# Fitting a helical minibinder to a BolA-like protein

This site on a BolA-like protein from Opisthokonta poses two chemical problems at once. Its strands and loops offer small or hydrophobic side chains and exposed backbone, while a neighbouring helix sets a leucine among lysine, histidine and arginine. A binder has to cover the nonpolar surface while accommodating the polar and charged groups beside it.

Target sequence: MDALTADYLHKVIAERLEANLVQVQDMSGGCGLAFAVIIVSPIFQGKNKLMRHRLVNNALKQEMNSIHAFTQKVFTPEEWELQKVNYEN

Starting 70-residue binder: DEEFYRALRELIRLIERLGPDPAEFLLGQAGPLLRQFRWASRIRSRRTRRRIKRMLMDQVDEDFEMVDEQ

Modelled complex:
Amino acid sequence: MDALTADYLHKVIAERLEANLVQVQDMSGGCGLAFAVIIVSPIFQGKNKLMRHRLVNNALKQEMNSIHAFTQKVFTPEEWELQKVNYEN
Amino acid sequence: DEEFYRALRELIRLIERLGPDPAEFLLGQAGPLLRQFRWASRIRSRRTRRRIKRMLMDQVDEDFEMVDEQ
């Protein structure tokens, strides 16, 4: 089985979740086994974190079968403006 | 590793007080988190192992925030 790439995940997350910003980091040194993602999308507006995480997990259901470890942080564009200073270090 | 197991155990206690739908979703997260942490502990590279374990602990913290929103 070929490993998933960060570029592939970036593309499918941006498309399926209508994201304005996607950051995908391969935490396994390029082996495609562990990913940490940040997703900024207007579709999260009006939804609590549980519903947002559910949306992401459903959108990536098949890809999750190939990933050993996955974490996500999800924001609306408005929330991201308040948080992005924490990620520009 | 005791910090991760303590945090996960505490999360499971809070889940018991939720309604069935949010409880099922978050409980479904707990098993994979434990499996992922055990997998990460077998990683030979110390730098990669620490990075992934920190990533998983951050996800546990995110799950706590989901409980607080219920």

All structures and binding outcomes described here come from computation, and none has been measured in a laboratory.

At the start, binder helix 2 reaches from target Leu50 and Arg54 to the patch around target Ala34 and Ala69. Binder helix 3 runs from target Met27, past target Thr71, to target Lys49 and His53. Each round makes one or more swaps in the binder and compares the variant with the reference, the best design so far.

## Round 1

What happens with serine in place of Gln36, glutamine in place of Leu56 and methionine in place of Gln70?

Result: Predicted binding is much weaker, and the starting design remains the reference.

Gln36, on helix 2, lies against target His68 and Ala69 and hydrogen-bonds to the backbone of target Phe70, which serine may be too short to reach. Leu56 and Gln70 only graze the target. The variant cannot be placed reliably on the site, and no single swap can be blamed.

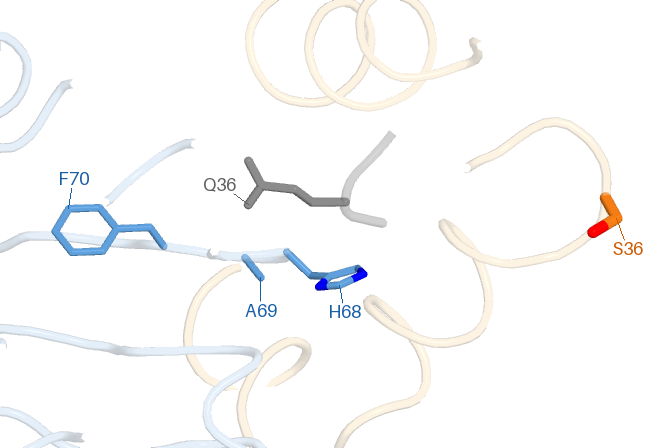
Serine (orange) in place of Gln36 (gray), overlaid on the reference pose beside target His68, Ala69 and Phe70 (blue). In every panel, a dashed line is a polar contact in that particular model; only those that persist from model to model count as bonds in the text.

## Round 2

How does the binder fare with asparagine in place of Pro22, arginine in place of Trp39 and leucine in place of Gln59?

Result: It is a far poorer predicted binder, so the swaps are dropped.

In the reference, Trp39 covers target Leu33, Ala34, His68 and Ala69, while Gln59 touches target Thr71 and hydrogen-bonds to the backbone of target Gln72. Arginine would bring charge to a largely nonpolar patch, and leucine's side chain cannot hydrogen-bond. Either could matter, but the variant has no dependable bound structure to inspect.

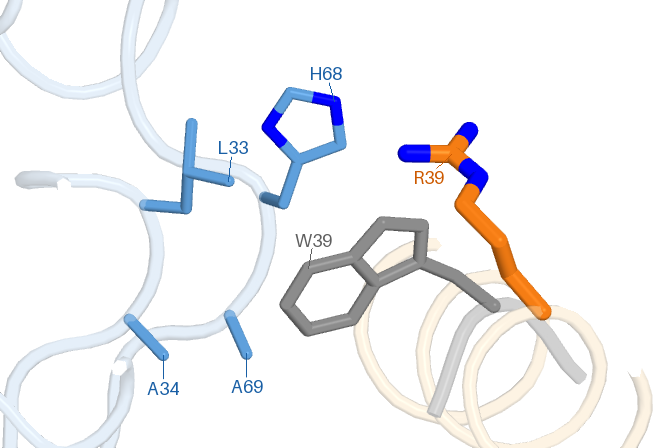
Arginine in place of Trp39, overlaid on the reference pose with target Leu33, Ala34, His68 and Ala69.

## Round 3

What follows from lysine in place of Trp39, isoleucine in place of Met66 and glutamate in place of Asp68?

Result: Predicted binding is greatly reduced, and the reference stands.

Again no trustworthy complex emerges. In the reference, Met66 rests on target Lys49, Leu50 and His53, while Asp68 makes no lasting contact. Losing the broad Trp39 ring is the change shared with round 2, which makes it a suspect, although neither round isolates it.

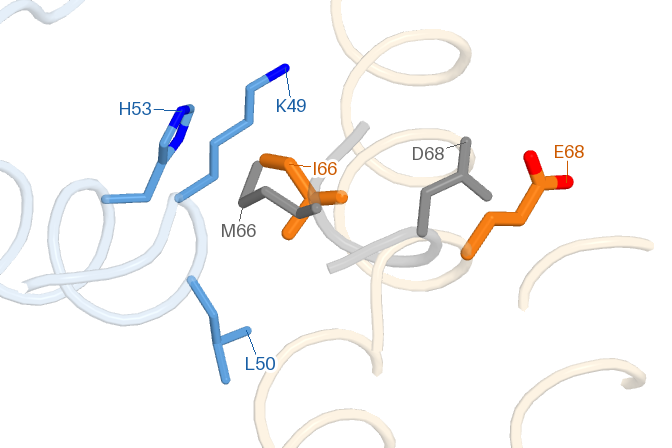
Isoleucine in place of Met66 and glutamate in place of Asp68, with target Lys49, Leu50 and His53.

## Round 4

What about alanine in place of Pro22, valine in place of Thr48 and isoleucine in place of Met66?

Result: Predicted binding is improved, and all three swaps enter the reference.

Val48, on helix 3, sits against target Ser28 as threonine does, with a methyl where the hydroxyl was. Ala22 gives up a faint touch on target Leu50, Ile66 keeps only target Lys49, and binder Glu69 stops leaning on that lysine. These thinner contacts do not explain the gain. Still, Ile66 is tolerated here, which suggests it is not the main trouble in round 3.

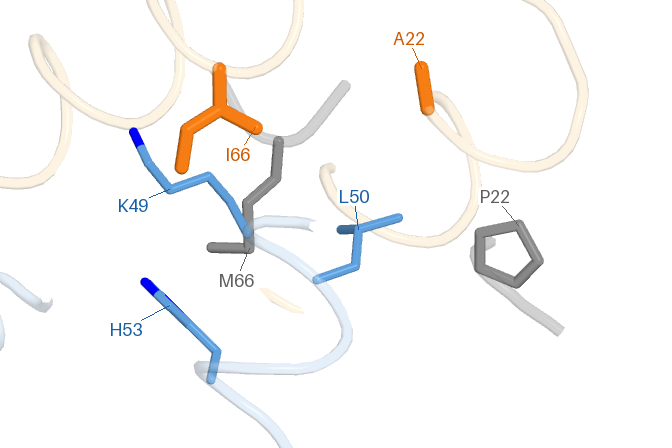
Isoleucine in place of Met66 and alanine in place of Pro22, with target Lys49, Leu50 and His53.

## Round 5

What does alanine in place of Val48 do?

Result: The variant is a poorer predicted binder, so valine stays.

Alanine loses the contact with target Ser28 and only brushes target Met27. Although alanine generally favors helices, this position seems to need a larger side chain to reach the target's loop.

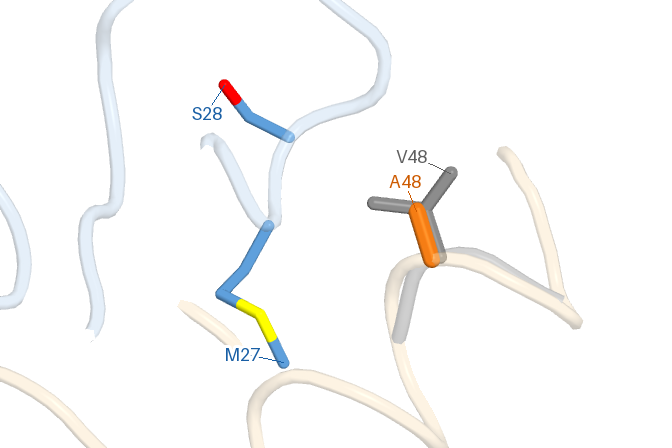
Alanine in place of Val48, near target Met27 and Ser28.

## Round 6

How does the design respond to glutamate in place of Gln29?

Result: Predicted binding is far weaker, and glutamine is retained.

Gln29, on helix 2, makes only glancing contact with target His53, yet the variant has no convincing bound arrangement. The two side chains are similar in size, so the cost may come from adding a charge or removing a hydrogen-bond donor.

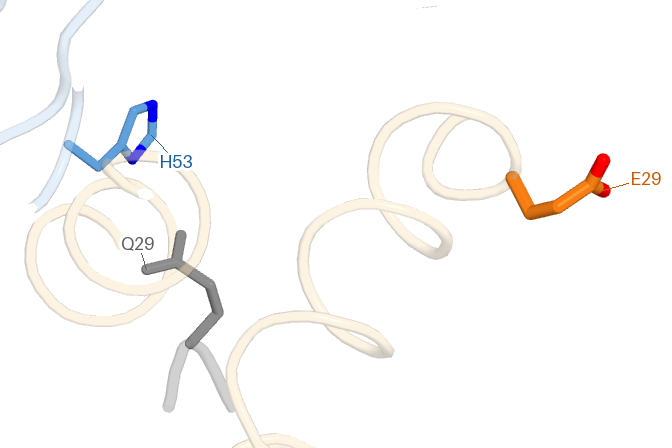
Glutamate in place of Gln29, overlaid on the reference pose near target His53.

## Round 7

What comes of phenylalanine in place of Asp63?

Result: This is a better predicted binder and becomes the reference.

Asp63, on helix 3, has no steady partner, and phenylalanine only skims target His53. More changes on helix 2: Leu26 settles against target Leu50, while Asp21 and Phe25 regain their starting contacts with target Arg54, a salt bridge and packing respectively. Trading a charge for a nonpolar ring may help seat the two helices.

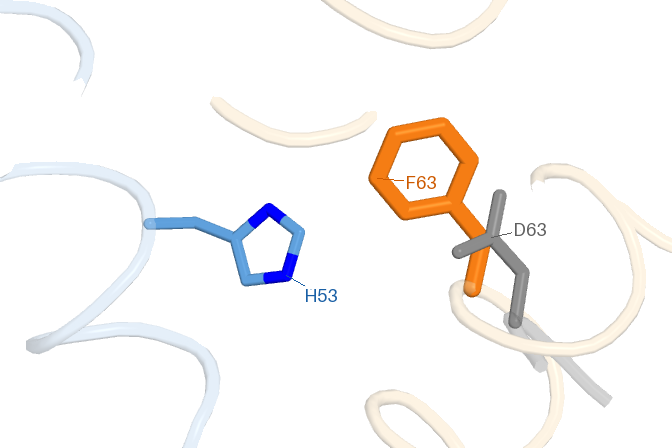
Phenylalanine in place of Asp63, beside target His53.

## Round 8

What is the effect of proline in place of Arg51?

Result: Predicted binding is about the same, and the reference keeps arginine.

Arg51, on helix 3, lies along target Met27 and hydrogen-bonds to its backbone. Proline keeps just a light touch, so those interactions appear dispensable. Proline also tends to disturb helices, but no net penalty shows here.

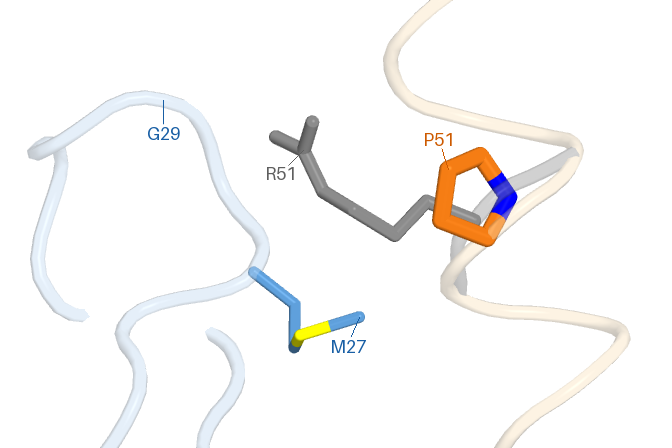
Proline in place of Arg51, with target Met27 and Gly29.

## Round 9

Where does asparagine in place of Asp21 leave the design?

Result: Predicted binding is essentially unchanged, so the swap is not adopted.

The neutral amide turns a salt bridge with target Arg54 into a marginal contact. Charged groups give up favorable interactions with water when they pair, which may be why this bridge is worth little.

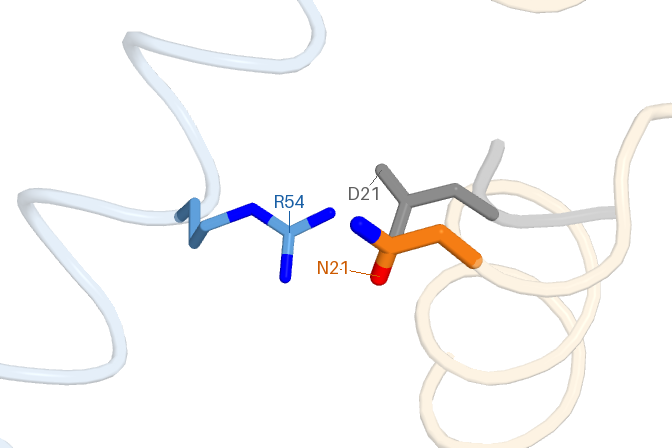
Asparagine in place of Asp21, beside target Arg54.

## Round 10

What happens with histidine in place of Leu26, valine in place of Arg51 and aspartate in place of Glu69?

Result: The combination makes a much poorer predicted binder and is set aside.

His26 loses leucine's hold on target Leu50, and the shorter Asp69 no longer reaches target Lys49. Val51 still touches target Met27, without the hydrogen bond. Binder Glu62 loses a salt bridge to target Lys49 and a hydrogen bond to target His53, and Asp21 loses its bridge to target Arg54. A new hydrogen bond from Trp39 to target His68 apparently cannot offset the combined losses.

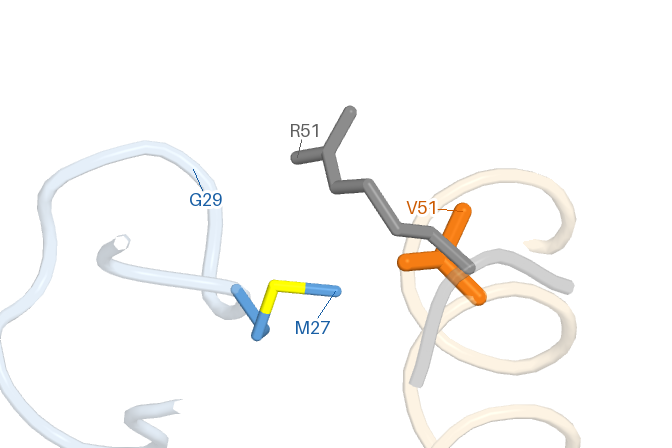
Valine in place of Arg51, with target Met27 and Gly29.

## Round 11

What does tyrosine in place of Phe37 do?

Result: Predicted binding holds roughly level, and phenylalanine stays.

Neither ring at this helix 2 position keeps contact with the target, so the added hydroxyl presumably has nothing there to engage.

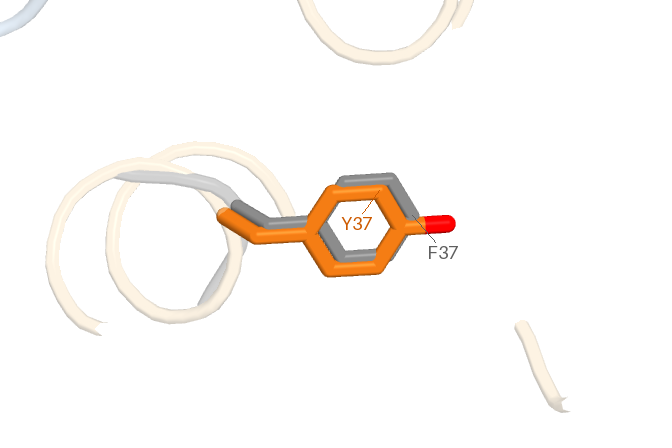
Tyrosine in place of Phe37, with no target residue close enough to draw.

## Round 12

How does the binder fare with glutamate in place of Phe25?

Result: Predicted binding is stronger, and Glu25 joins the reference.

Phe25, on helix 2, lies across target Leu50, His53 and Arg54. Glutamate keeps the leucine and arginine contacts, while Asp21 loses its salt bridge and Gln29 loses a hydrogen bond to target Asn57. A negative charge may suit the surroundings of target Arg54, although Glu25 forms no salt bridge in this model.

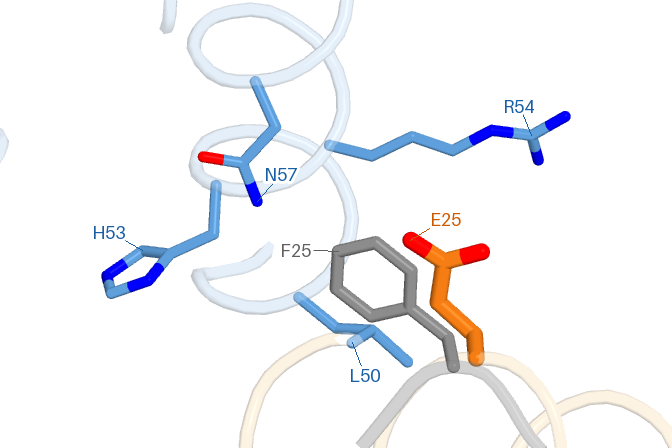
Glutamate in place of Phe25, with target Leu50, His53, Arg54 and Asn57.

## Round 13

What follows from phenylalanine in place of Glu25, glutamate in place of Gln29 and serine in place of Arg35?

Result: Predicted binding is reduced, and none of the three is kept.

Phe25 recovers its contact with target His53 and Glu29 hydrogen-bonds to target Asn57, but Gln36 loses its bond to the backbone of target Phe70. Position 35 stays out of contact. Rounds 6 and 12 cast suspicion on both Glu29 and Phe25, despite their added contacts.

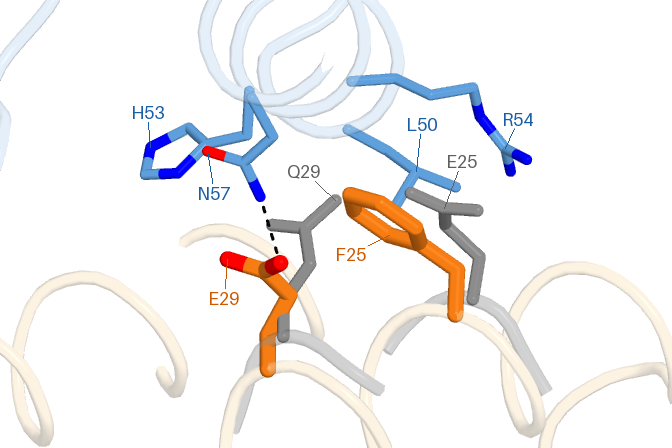
Phenylalanine in place of Glu25 and glutamate in place of Gln29, with target Leu50, His53, Arg54 and Asn57.

## Round 14

What comes of threonine in place of Glu69?

Result: The variant is a comparable predicted binder, and the reference stands.

Glu69, at the end of helix 3, rests on target Lys49 and hydrogen-bonds to its backbone. Threonine does neither, and binder Glu62 also parts from target His53. These contacts seem to contribute little on balance.

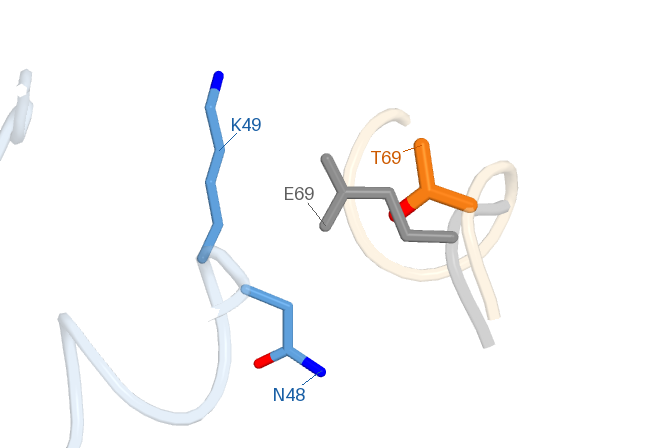
Threonine in place of Glu69, near target Asn48 and Lys49.

## Round 15

How does the design respond to glutamate in place of Arg17?

Result: Predicted binding is practically unchanged, so arginine remains.

This position is on helix 1, where neither side chain engages the target. That probably explains why reversing the charge matters so little.

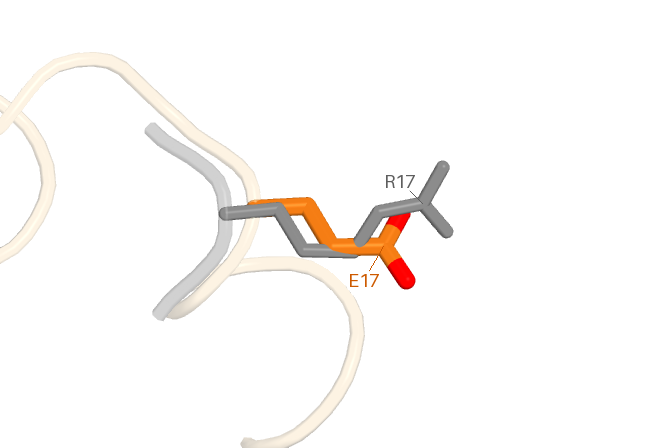
Glutamate in place of Arg17, with no target residue near enough to show.

## Round 16

What about phenylalanine in place of Glu25, lysine in place of Leu26 and valine in place of Ile66?

Result: Predicted binding is sharply reduced, and the swaps are discarded.

Phe25 touches target Leu50 but not Arg54, and Lys26 loses the contact with that leucine. Ile66 spans target Lys49, Leu50 and His53 in the current reference, whereas valine reaches only the lysine. Binder Phe63 moves onto target Leu50 and His53, but Glu62 and Glu69 lose contacts. As in round 10, a polar replacement for Leu26 accompanies a large drop without being tested alone.

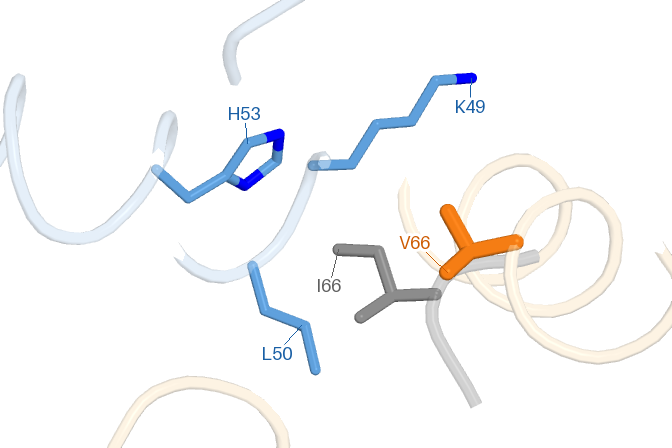
Valine in place of Ile66, with target Lys49, Leu50 and His53.

## Round 17

What is the effect of leucine in place of Glu62?

Result: Predicted binding is weaker, and glutamate is kept.

Leucine still lies against target His53, but it cannot hydrogen-bond to that ring or pair with target Lys49. Gln36 also loses its bond to the target backbone. New salt bridges from Glu25 to target Arg54 and from Glu69 to target Lys49 do not make up the difference. Since round 14 tolerates losing the histidine bond, the Glu62 salt bridge or the Gln36 bond may matter more.

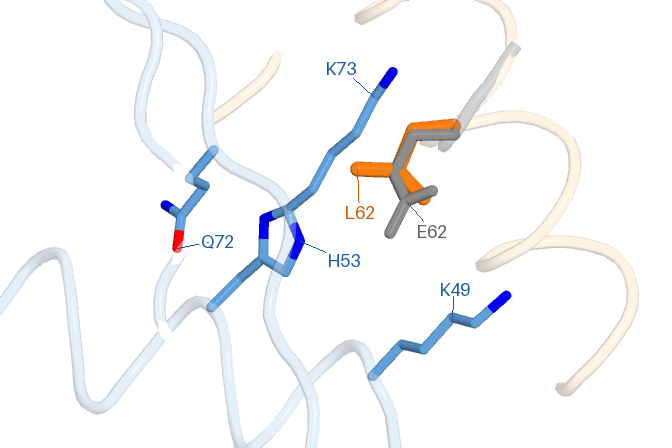
Leucine in place of Glu62, with target Lys49, His53, Gln72 and Lys73.

## The final design and what the target wants

The best design is the reference from round 12: DEEFYRALRELIRLIERLGPDAAEELLGQAGPLLRQFRWASRIRSRRVRRRIKRMLMDQVDEFFEIVDEQ

It carries Ala22, Glu25, Val48, Phe63 and Ile66. It is a far better predicted binder than the start, and its interface is modelled with confidence.

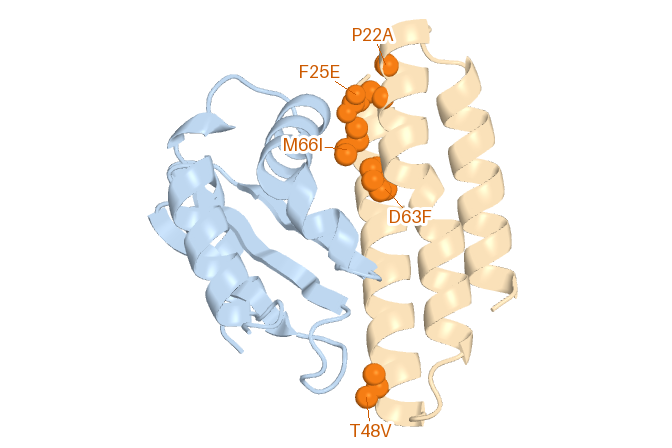
The whole final complex, with the target pale blue, the binder pale orange and side chains that differ from the start as orange spheres.

Over the target's strands and loops, the predictions favor nonpolar cover: a broad ring at binder position 39 and valine rather than alanine at 48. Binder Ile52 and Met55 also cover this surface, though neither is varied. Gln36 and Gln59 supply long polar side chains that reach the target backbone. Support for these glutamines and Trp39 comes from contacts and combined swaps.

Along the target's helix, the predictions favor hydrophobic side chains at binder positions 26, 63 and 66, around target Leu50 and His53. They also favor glutamates at 25 and 62, facing target Arg54 and Lys49 respectively. The swaps tried singly at binder positions 17, 21, 37, 51 and 69 make little difference.

The predictions disfavor glutamate at binder position 29 and leucine at 62, and, less certainly, polar or charged replacements for Leu26 and Trp39. Negative charge therefore appears useful only at particular positions, even beside a positively charged helix.